Mutations in a nanobody against an HTH hxlR-type domain-containing protein

Target, an HTH hxlR-type domain-containing protein: MAMLSHMPRRSYDQYCAVARALDAVGERWSLLIVRELLDGPRRYTDLHADLPGVSTDILATRLKQLEGEGVVERRKLERPANAVVYQLTERGLRLRRVVDALGAWGLDDLGEPRPTDAVREHWVTGGPSVAPTG

Starting nanobody, numbered sequentially along the chain: QVQLQESGGGLVQAGGSLRLSCAASGNTSSIYLYGWYRQAPGKEREFVASIYTKGGTVYADSVKGRFTISRDNAKNTVYLQMNSLKPEDTAVYYCAVKDLKRGGFFGGFDYWGQGTQVTVSS

Folding the sequences together gives this model.
Amino acid sequence: MAMLSHMPRRSYDQYCAVARALDAVGERWSLLIVRELLDGPRRYTDLHADLPGVSTDILATRLKQLEGEGVVERRKLERPANAVVYQLTERGLRLRRVVDALGAWGLDDLGEPRPTDAVREHWVTGGPSVAPTG
Amino acid sequence: QVQLQESGGGLVQAGGSLRLSCAASGNTSSIYLYGWYRQAPGKEREFVASIYTKGGTVYADSVKGRFTISRDNAKNTVYLQMNSLKPEDTAVYYCAVKDLKRGGFFGGFDYWGQGTQVTVSS
Repeated sequence: MAMLSHMPRRSYDQYCAVARALDAVGERWSLLIVRELLDGPRRYTDLHADLPGVSTDILATRLKQLEGEGVVERRKLERPANAVVYQLTERGLRLRRVVDALGAWGLDDLGEPRPTDAVREHWVTGGPSVAPTG
Repeated sequence: QVQLQESGGGLVQAGGSLRLSCAASGNTSSIYLYGWYRQAPGKEREFVASIYTKGGTVYADSVKGRFTISRDNAKNTVYLQMNSLKPEDTAVYYCAVKDLKRGGFFGGFDYWGQGTQVTVSS
């Protein structure tokens, strides 16, 4: 039965907004995928490169789950690119504050970079440099 | 509000060294990240180095091993020690900070300094 490896626990079955949110985005990797899409659409291979340690099977599964939850959508770029990209929906974009809160909470555990840590500039800087609003 | 003032720029020969300073003033209690950026004429602003107030440092690949960011124990001044300077390092260097009270954690930097010119002659 192929479904045994994909019988995820889809709901905590708790009438609680936090539990509902976790039903949607509480799987390992899911909020990190959201992190990588905060600044616009990405191709699968670019997402995979910036999620070191994730397998292609897990990334594909998480993207499909996030699509089913209306958090992520696939979009085919117009010609001549013809590439498929993933992007956050409006519902998905509202997770920015959740990811921001996780980052702020996690600061106390950040410490010094370990020799085995992957580092990406945009994990530190956030999006592109933006001129001050004036 | 936070104000940032860079200093220490100037003209230096290739192979030389400079030390930039960035003094933060105002409401600095929730600053968690200091960064240095640079912008050469006709180019986009680019990341150079950063230091978390409660953590470590991150460097752009182009400056690793040559530049060192550090912070005063008094916590309101950061430094950029620039060694083995090359003409390609010529730029206006900007200090910037992220502040937990102002912006999102994964947004861009919240406050910027006016910049200090670094010119490296061959």

Nothing was measured in the lab; every structure and every effect described here came from computational prediction.

1. With tryptophan in place of the nanobody's Leu100, predicted binding was reduced relative to the starting design. This CDR3 leucine had rested against Ala104 and Leu107 on a target helix, whereas the tryptophan made no lasting contact with the target. The indole was probably too bulky for a small hydrophobic patch that leucine fitted well. The starting design remained the running best.

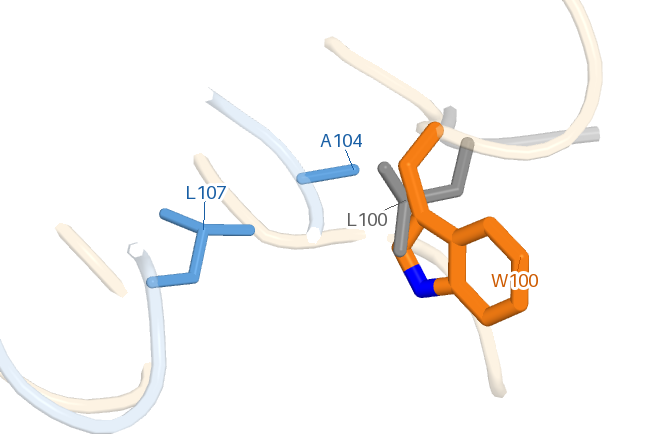
Tryptophan in place of Leu100 near target Ala104 and Leu107, with the old side chain in gray, the new one in orange and target residues in blue. Dashes in these pictures mark polar contacts in a single prediction; a bond that most other predictions lack is treated as absent in the text.

2. A variant with arginine in place of Gly56 and methionine in place of Phe105 scored far below the running best and was dropped. In CDR2, Gly56 had made a backbone-to-backbone hydrogen bond with target Gly111. In CDR3, Phe105 had lain along target Asp100, Gly103, Ala104 and Leu107, with its backbone hydrogen-bonded to that aspartate. The variant could not be placed on the target with confidence, so there were no new contacts to interpret. Crowding at 56 and the loss of a flat ring at 105 were both plausible causes.

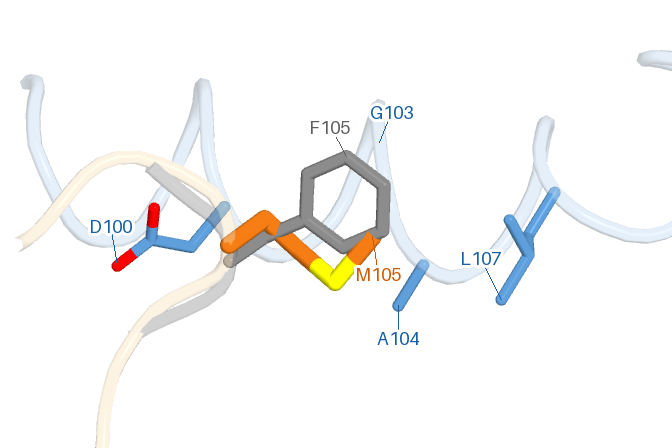
Methionine in place of Phe105, with target Asp100, Gly103, Ala104 and Leu107.

3. Proline in place of Thr57, together with tyrosine in place of Phe105, was predicted to boost binding. The CDR2 threonine had only grazed target Glu112 and Pro113, while the proline settled against Pro113. Tyr105 kept the backbone hydrogen bond to target Asp100 and the contacts with Asp100, Gly103 and Leu107, though not Ala104. Elsewhere, the nanobody's Phe106 reached target Leu38, and its Phe109 drew back from target Thr125. The nonpolar contact between the proline rings was an attractive explanation, but this pair could not assign the credit. Both mutations entered the running best.

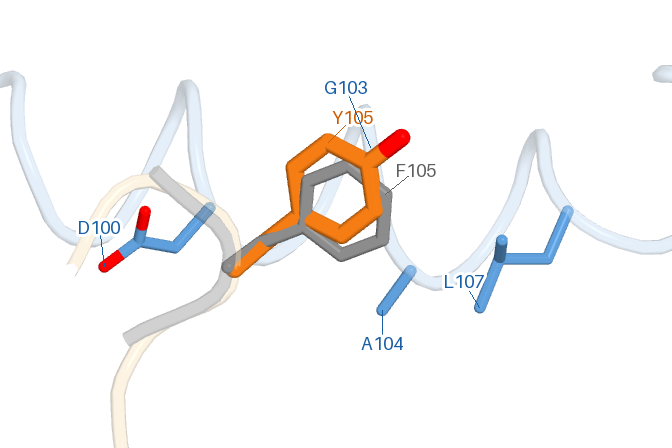
Tyrosine in place of Phe105, with target Asp100, Gly103, Ala104 and Leu107.

4. Predicted binding improved with phenylalanine in place of Tyr32 and alanine in place of the nanobody's Asp110, and both were carried forward. The CDR1 ring at 32 leaned on target Leu107 with or without its hydroxyl, and neither residue at CDR3 position 110 held a steady contact with the target. The contacts therefore did not explain the gain. Removing a negative charge may have helped near an acidic stretch of the target, or the loops may have shifted subtly.

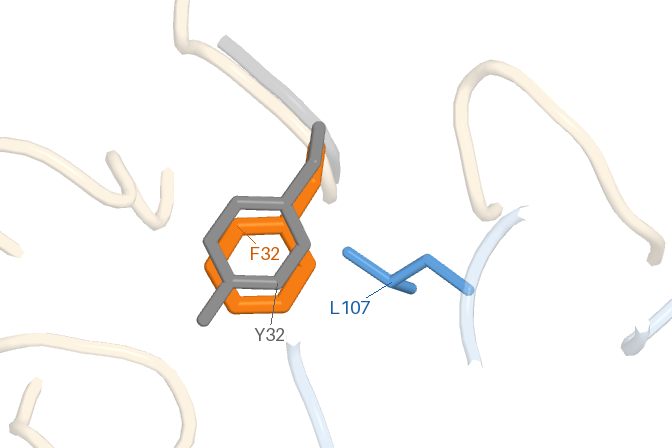
Phenylalanine in place of Tyr32, with target Leu107.

5. Proline in place of Gly104 left predicted binding essentially unchanged. Like the glycine, it only brushed target Asp100. The nanobody's nearby Phe106 lost its close fit against target Leu38 and Asp100, at no evident cost. This part of CDR3 apparently tolerated a more restricted backbone without profiting from it, and the running best kept its glycine.

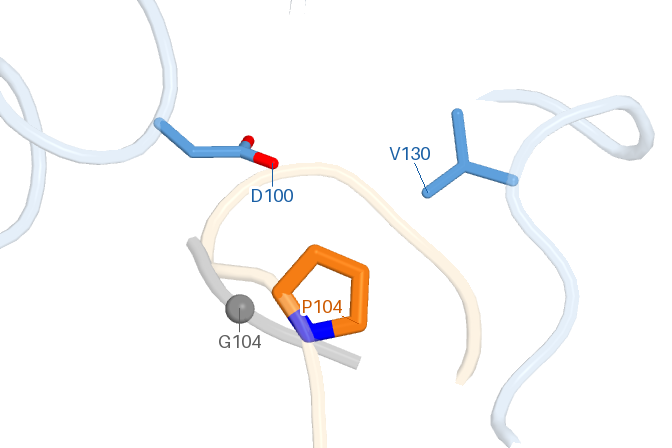
Proline in place of Gly104, with target Asp100 and Val130.

6. Putting alanine in place of Gly56 and threonine in place of Gly107 gave a variant that scored below the running best. Gly56 by now only skimmed target Gly111, Glu112 and Pro113, and the alanine made firmer contact with Pro113. Gly107, in CDR3, had lightly touched target Asp100 and Gly126, and the threonine retained only the touch on Asp100. Since glycine allows backbone conformations that other residues resist, strain in either loop may have outweighed the added contact. Both glycines stayed.

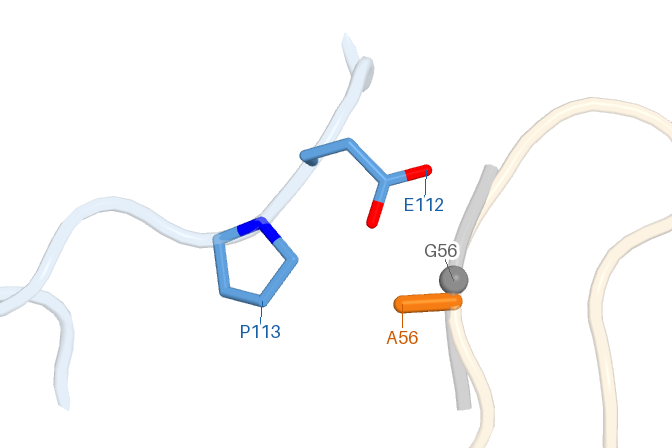
Alanine in place of Gly56, with target Glu112 and Pro113.

7. Leucine in place of Pro57, combined with isoleucine in place of Phe109, was predicted to diminish binding and was not kept. The leucine merely grazed target Glu112 and Pro113, giving up the proline's snug fit against Pro113. In CDR3, Phe109 had been marginally in touch with target Val124, Thr125 and Val130, and the isoleucine had no stable partner. The nanobody's Tyr37 gained contact with target Thr125, and its Gly56 recovered the backbone hydrogen bond to target Gly111, but these apparently did not compensate. Both new side chains were hydrophobic, which suggested that shape mattered too.

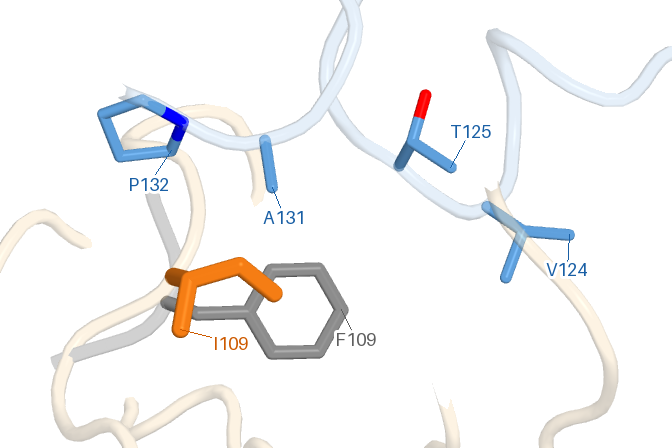
Isoleucine in place of Phe109, with target Val124, Thr125, Ala131 and Pro132.

8. With asparagine in place of Gly55 and glutamine in place of Leu100, predicted binding was greatly reduced, and the running best stood. Gly55 in CDR2 had sat loosely by target Gly111 and Glu112; the asparagine hydrogen-bonded to the backbone of target Leu107 and met target Leu110. The nanobody's Gly56 and Lys98 also gained hydrogen bonds, to the backbone of target Gly111 and Thr125 respectively. However, Gln100 hardly reached target Ala104 and Leu107, the nanobody's Lys54 lost its salt bridge to target Asp108, and framework Phe47 left target Val124. A polar amide was probably a poor match for the leucine's hydrophobic patch, though Asn55 may also have disturbed its neighbor Lys54.

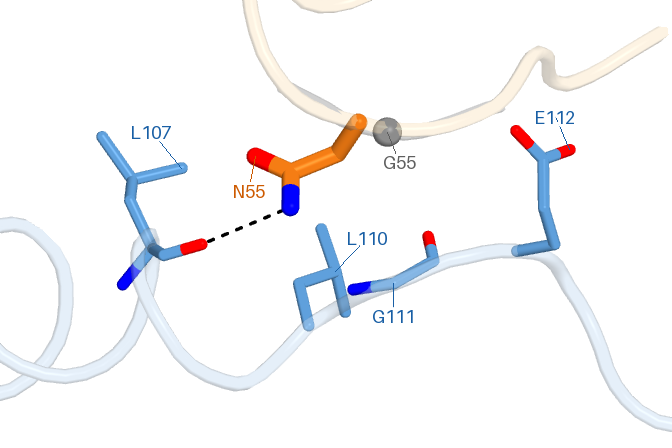
Asparagine in place of Gly55, with target Leu107, Leu110, Gly111 and Glu112.

9. The variant carrying leucine in place of Tyr52 and tyrosine in place of Phe106 scored far below the running best and was set aside. Tyr52 in CDR2 had spanned target Leu107, Leu110 and Val124, of which the leucine reached only Leu110. Phe106 had nestled among target Arg35, Leu38, Val99 and Asp100. The tyrosine kept Arg35, Leu38 and the backbone hydrogen bond to Asp100, but no longer lay against Val99 or Asp100. The nanobody's Phe47 again lost target Val124, while its Phe109 gained target Thr125. Each mutation thinned a nonpolar contact, so either could have been responsible.

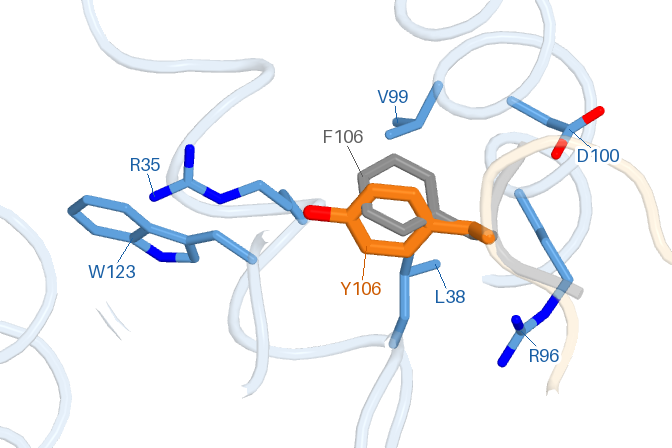
Tyrosine in place of Phe106, with target Arg35, Leu38, Arg96, Val99, Asp100 and Trp123.

10. On its own, aspartate in place of Phe106 reduced predicted binding. It formed a salt bridge with target Arg96 and kept both the contact and the backbone hydrogen bond with target Asp100, while the nanobody's Tyr105 regained target Ala104. Lost were the ring's contacts with target Arg35, Leu38 and Val99. The salt bridge seemingly could not pay for that nonpolar surface, particularly with the short carboxylate so near another aspartate. Phe106 was retained.

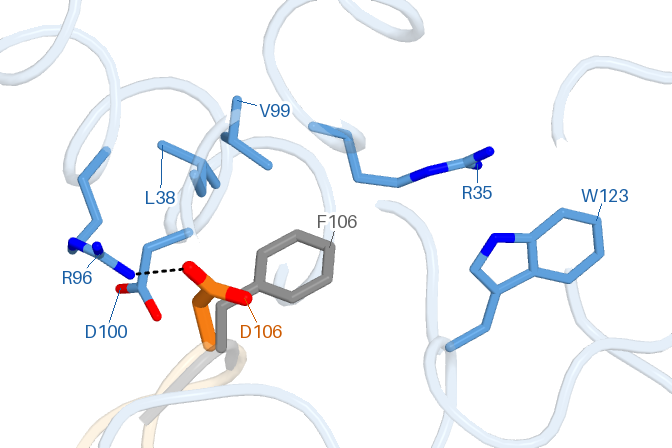
Aspartate in place of Phe106, with target Arg35, Leu38, Arg96, Val99, Asp100 and Trp123.

11. Alanine in place of Pro57, paired with proline in place of Gly104, scored below the running best, and neither was adopted. The alanine kept only a faint contact with target Pro113. Pro104 this time pressed against target Asp100, and the nanobody's Phe47 slipped off target Val124. Because Pro104 alone had been neutral, losing Pro57 was the likelier cause, in keeping with the leucine variant at that position. Proline probably offered both a matching surface and a stiffer CDR2.

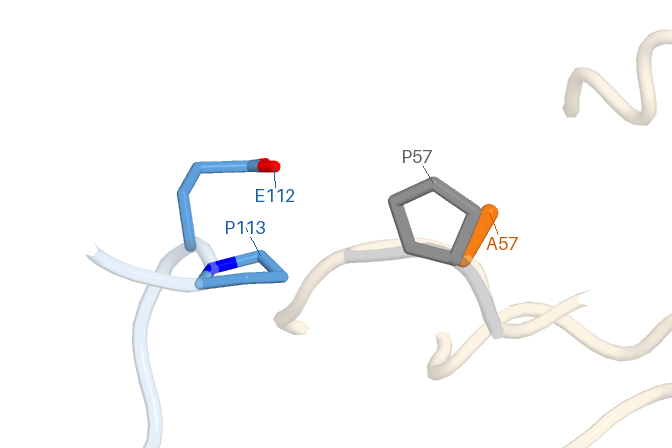
Alanine in place of Pro57, with target Glu112 and Pro113.

12. Predicted binding was reduced by alanine in place of Gly55 together with glutamine in place of Gly108, so both were left behind. Ala55 lay against target Leu110 and Gly111, and Gln108 in CDR3 against target Val130, where the glycines had made only glancing contacts. The nanobody's Arg45 reached target Ala131, and the hydrogen bonds from its Gly56 and Lys98 seen in variant 8 returned. Meanwhile its Leu100 lost target Leu107, and its Phe47 lost target Val124. The variant appeared to trade central hydrophobic contacts for less useful peripheral ones.

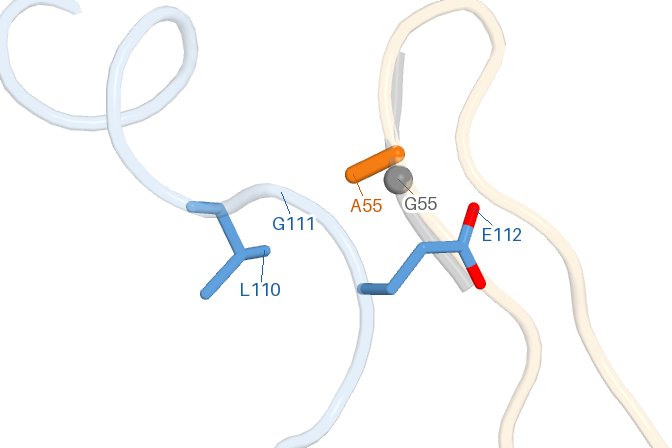
Alanine in place of Gly55, with target Leu110, Gly111 and Glu112.

13. A variant with glutamate in place of Phe106 and histidine in place of Phe109 scored about level with the running best and did not replace it. The glutamate lost target Arg35 but kept Leu38, Val99 and Asp100, along with the backbone hydrogen bond. His109 came to rest on target Thr125, as did the nanobody's Tyr37, and its Tyr105 picked up target Ala104. Glutamate's extra methylene may have preserved nonpolar contact that aspartate could not, although gains around the histidine could have masked a cost.

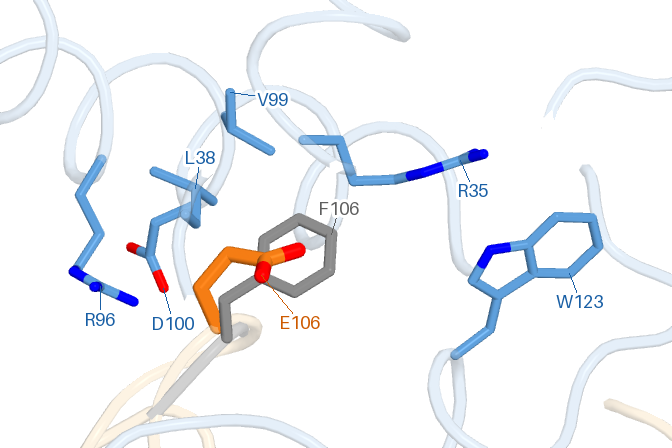
Glutamate in place of Phe106, with target Arg35, Leu38, Arg96, Val99, Asp100 and Trp123.

14. Leucine in place of Phe106, as a single mutation, was predicted to boost binding and joined the running best. It exchanged target Arg35 and Leu38 for Arg96, while keeping Val99, Asp100 and the backbone hydrogen bond. The nanobody's Tyr105 again met target Ala104, but that had also happened with the acidic replacements and so was not enough to explain the gain. More likely, a compact uncharged side chain sat well against this target helix. Among the residues tried at 106, those that kept hold of target Val99 were in the variants that held level or improved.

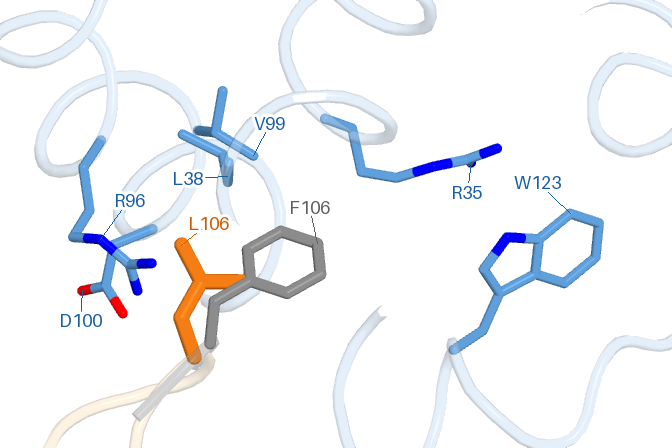
Leucine in place of Phe106, with target Arg35, Leu38, Arg96, Val99, Asp100 and Trp123.

15. Tyrosine in place of Ser50, with threonine in place of Val58, was predicted to diminish binding, and neither CDR2 mutation was kept. The tyrosine leaned on target Val124, which the serine had scarcely reached, and the nanobody's Leu33, Phe109 and Tyr37 gained contacts with target Val124 or Thr125. Thr58, however, held only target Val119, where valine had also held Val124, and framework Phe47 lost both target Val124 and Thr125. The added ring may have displaced well-fitted neighbors, or the threonine hydroxyl may have suited this nonpolar surface poorly.

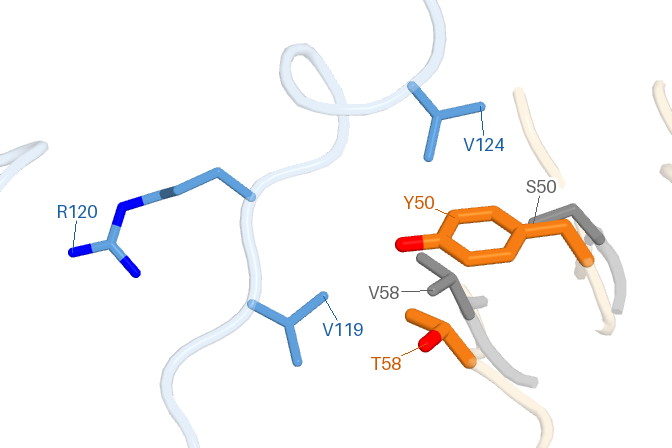
Threonine in place of Val58 and tyrosine in place of Ser50, with target Val119, Arg120 and Val124.

The best design overall was variant 14, carrying Phe32, Pro57, Tyr105, Leu106 and Ala110. It scored far above the starting nanobody, and its interface was predicted with confidence.

Its sequence: QVQLQESGGGLVQAGGSLRLSCAASGNTSSIFLYGWYRQAPGKEREFVASIYTKGGPVYADSVKGRFTISRDNAKNTVYLQMNSLKPEDTAVYYCAVKDLKRGGYLGGFAYWGQGTQVTVSS

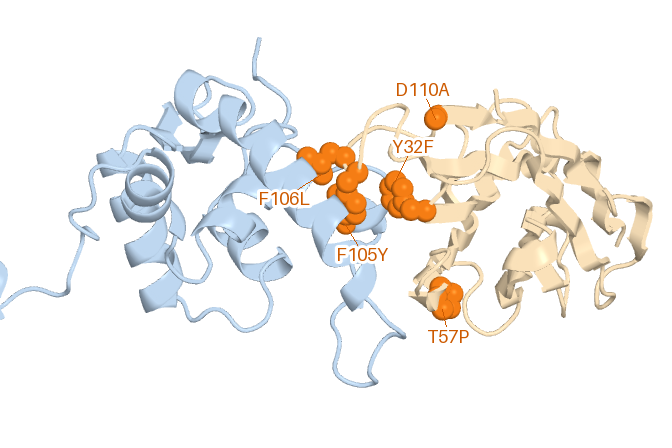
The whole final complex, with the target in pale blue, the nanobody in pale orange and the side chains that differ from the start as orange spheres.

Taken together, the predictions favored well-fitted nonpolar side chains around target Leu107 and Val124. Target Leu107 was covered by the nanobody's aromatic rings at 32, 52 and 105 and by leucine at 100. Target Val124 was held by the nanobody's Phe47 and Val58, and every variant noted as losing the Phe47 contact scored lower. At the edges, the predictions preferred proline at 57 against target Pro113, and leucine at 106 against target Arg96, Val99 and Asp100. The best design also kept its polar anchors: Lys54 paired with target Asp108, Lys98 bonded to the backbone of target Val124, and the backbone of 105 and 106 bonded to target Asp100.

The predictions disfavored tryptophan at nanobody position 100 and aspartate at 106. With less certainty, since these mutations came in pairs, they also argued against a polar residue at 100 or 58, a bulky one at 50, giving up the rings at 52 and 105, and adding side chains to the glycines at 55, 56, 107 and 108. New hydrogen bonds and salt bridges did not rescue predicted binding when hydrophobic contacts were lost along the way.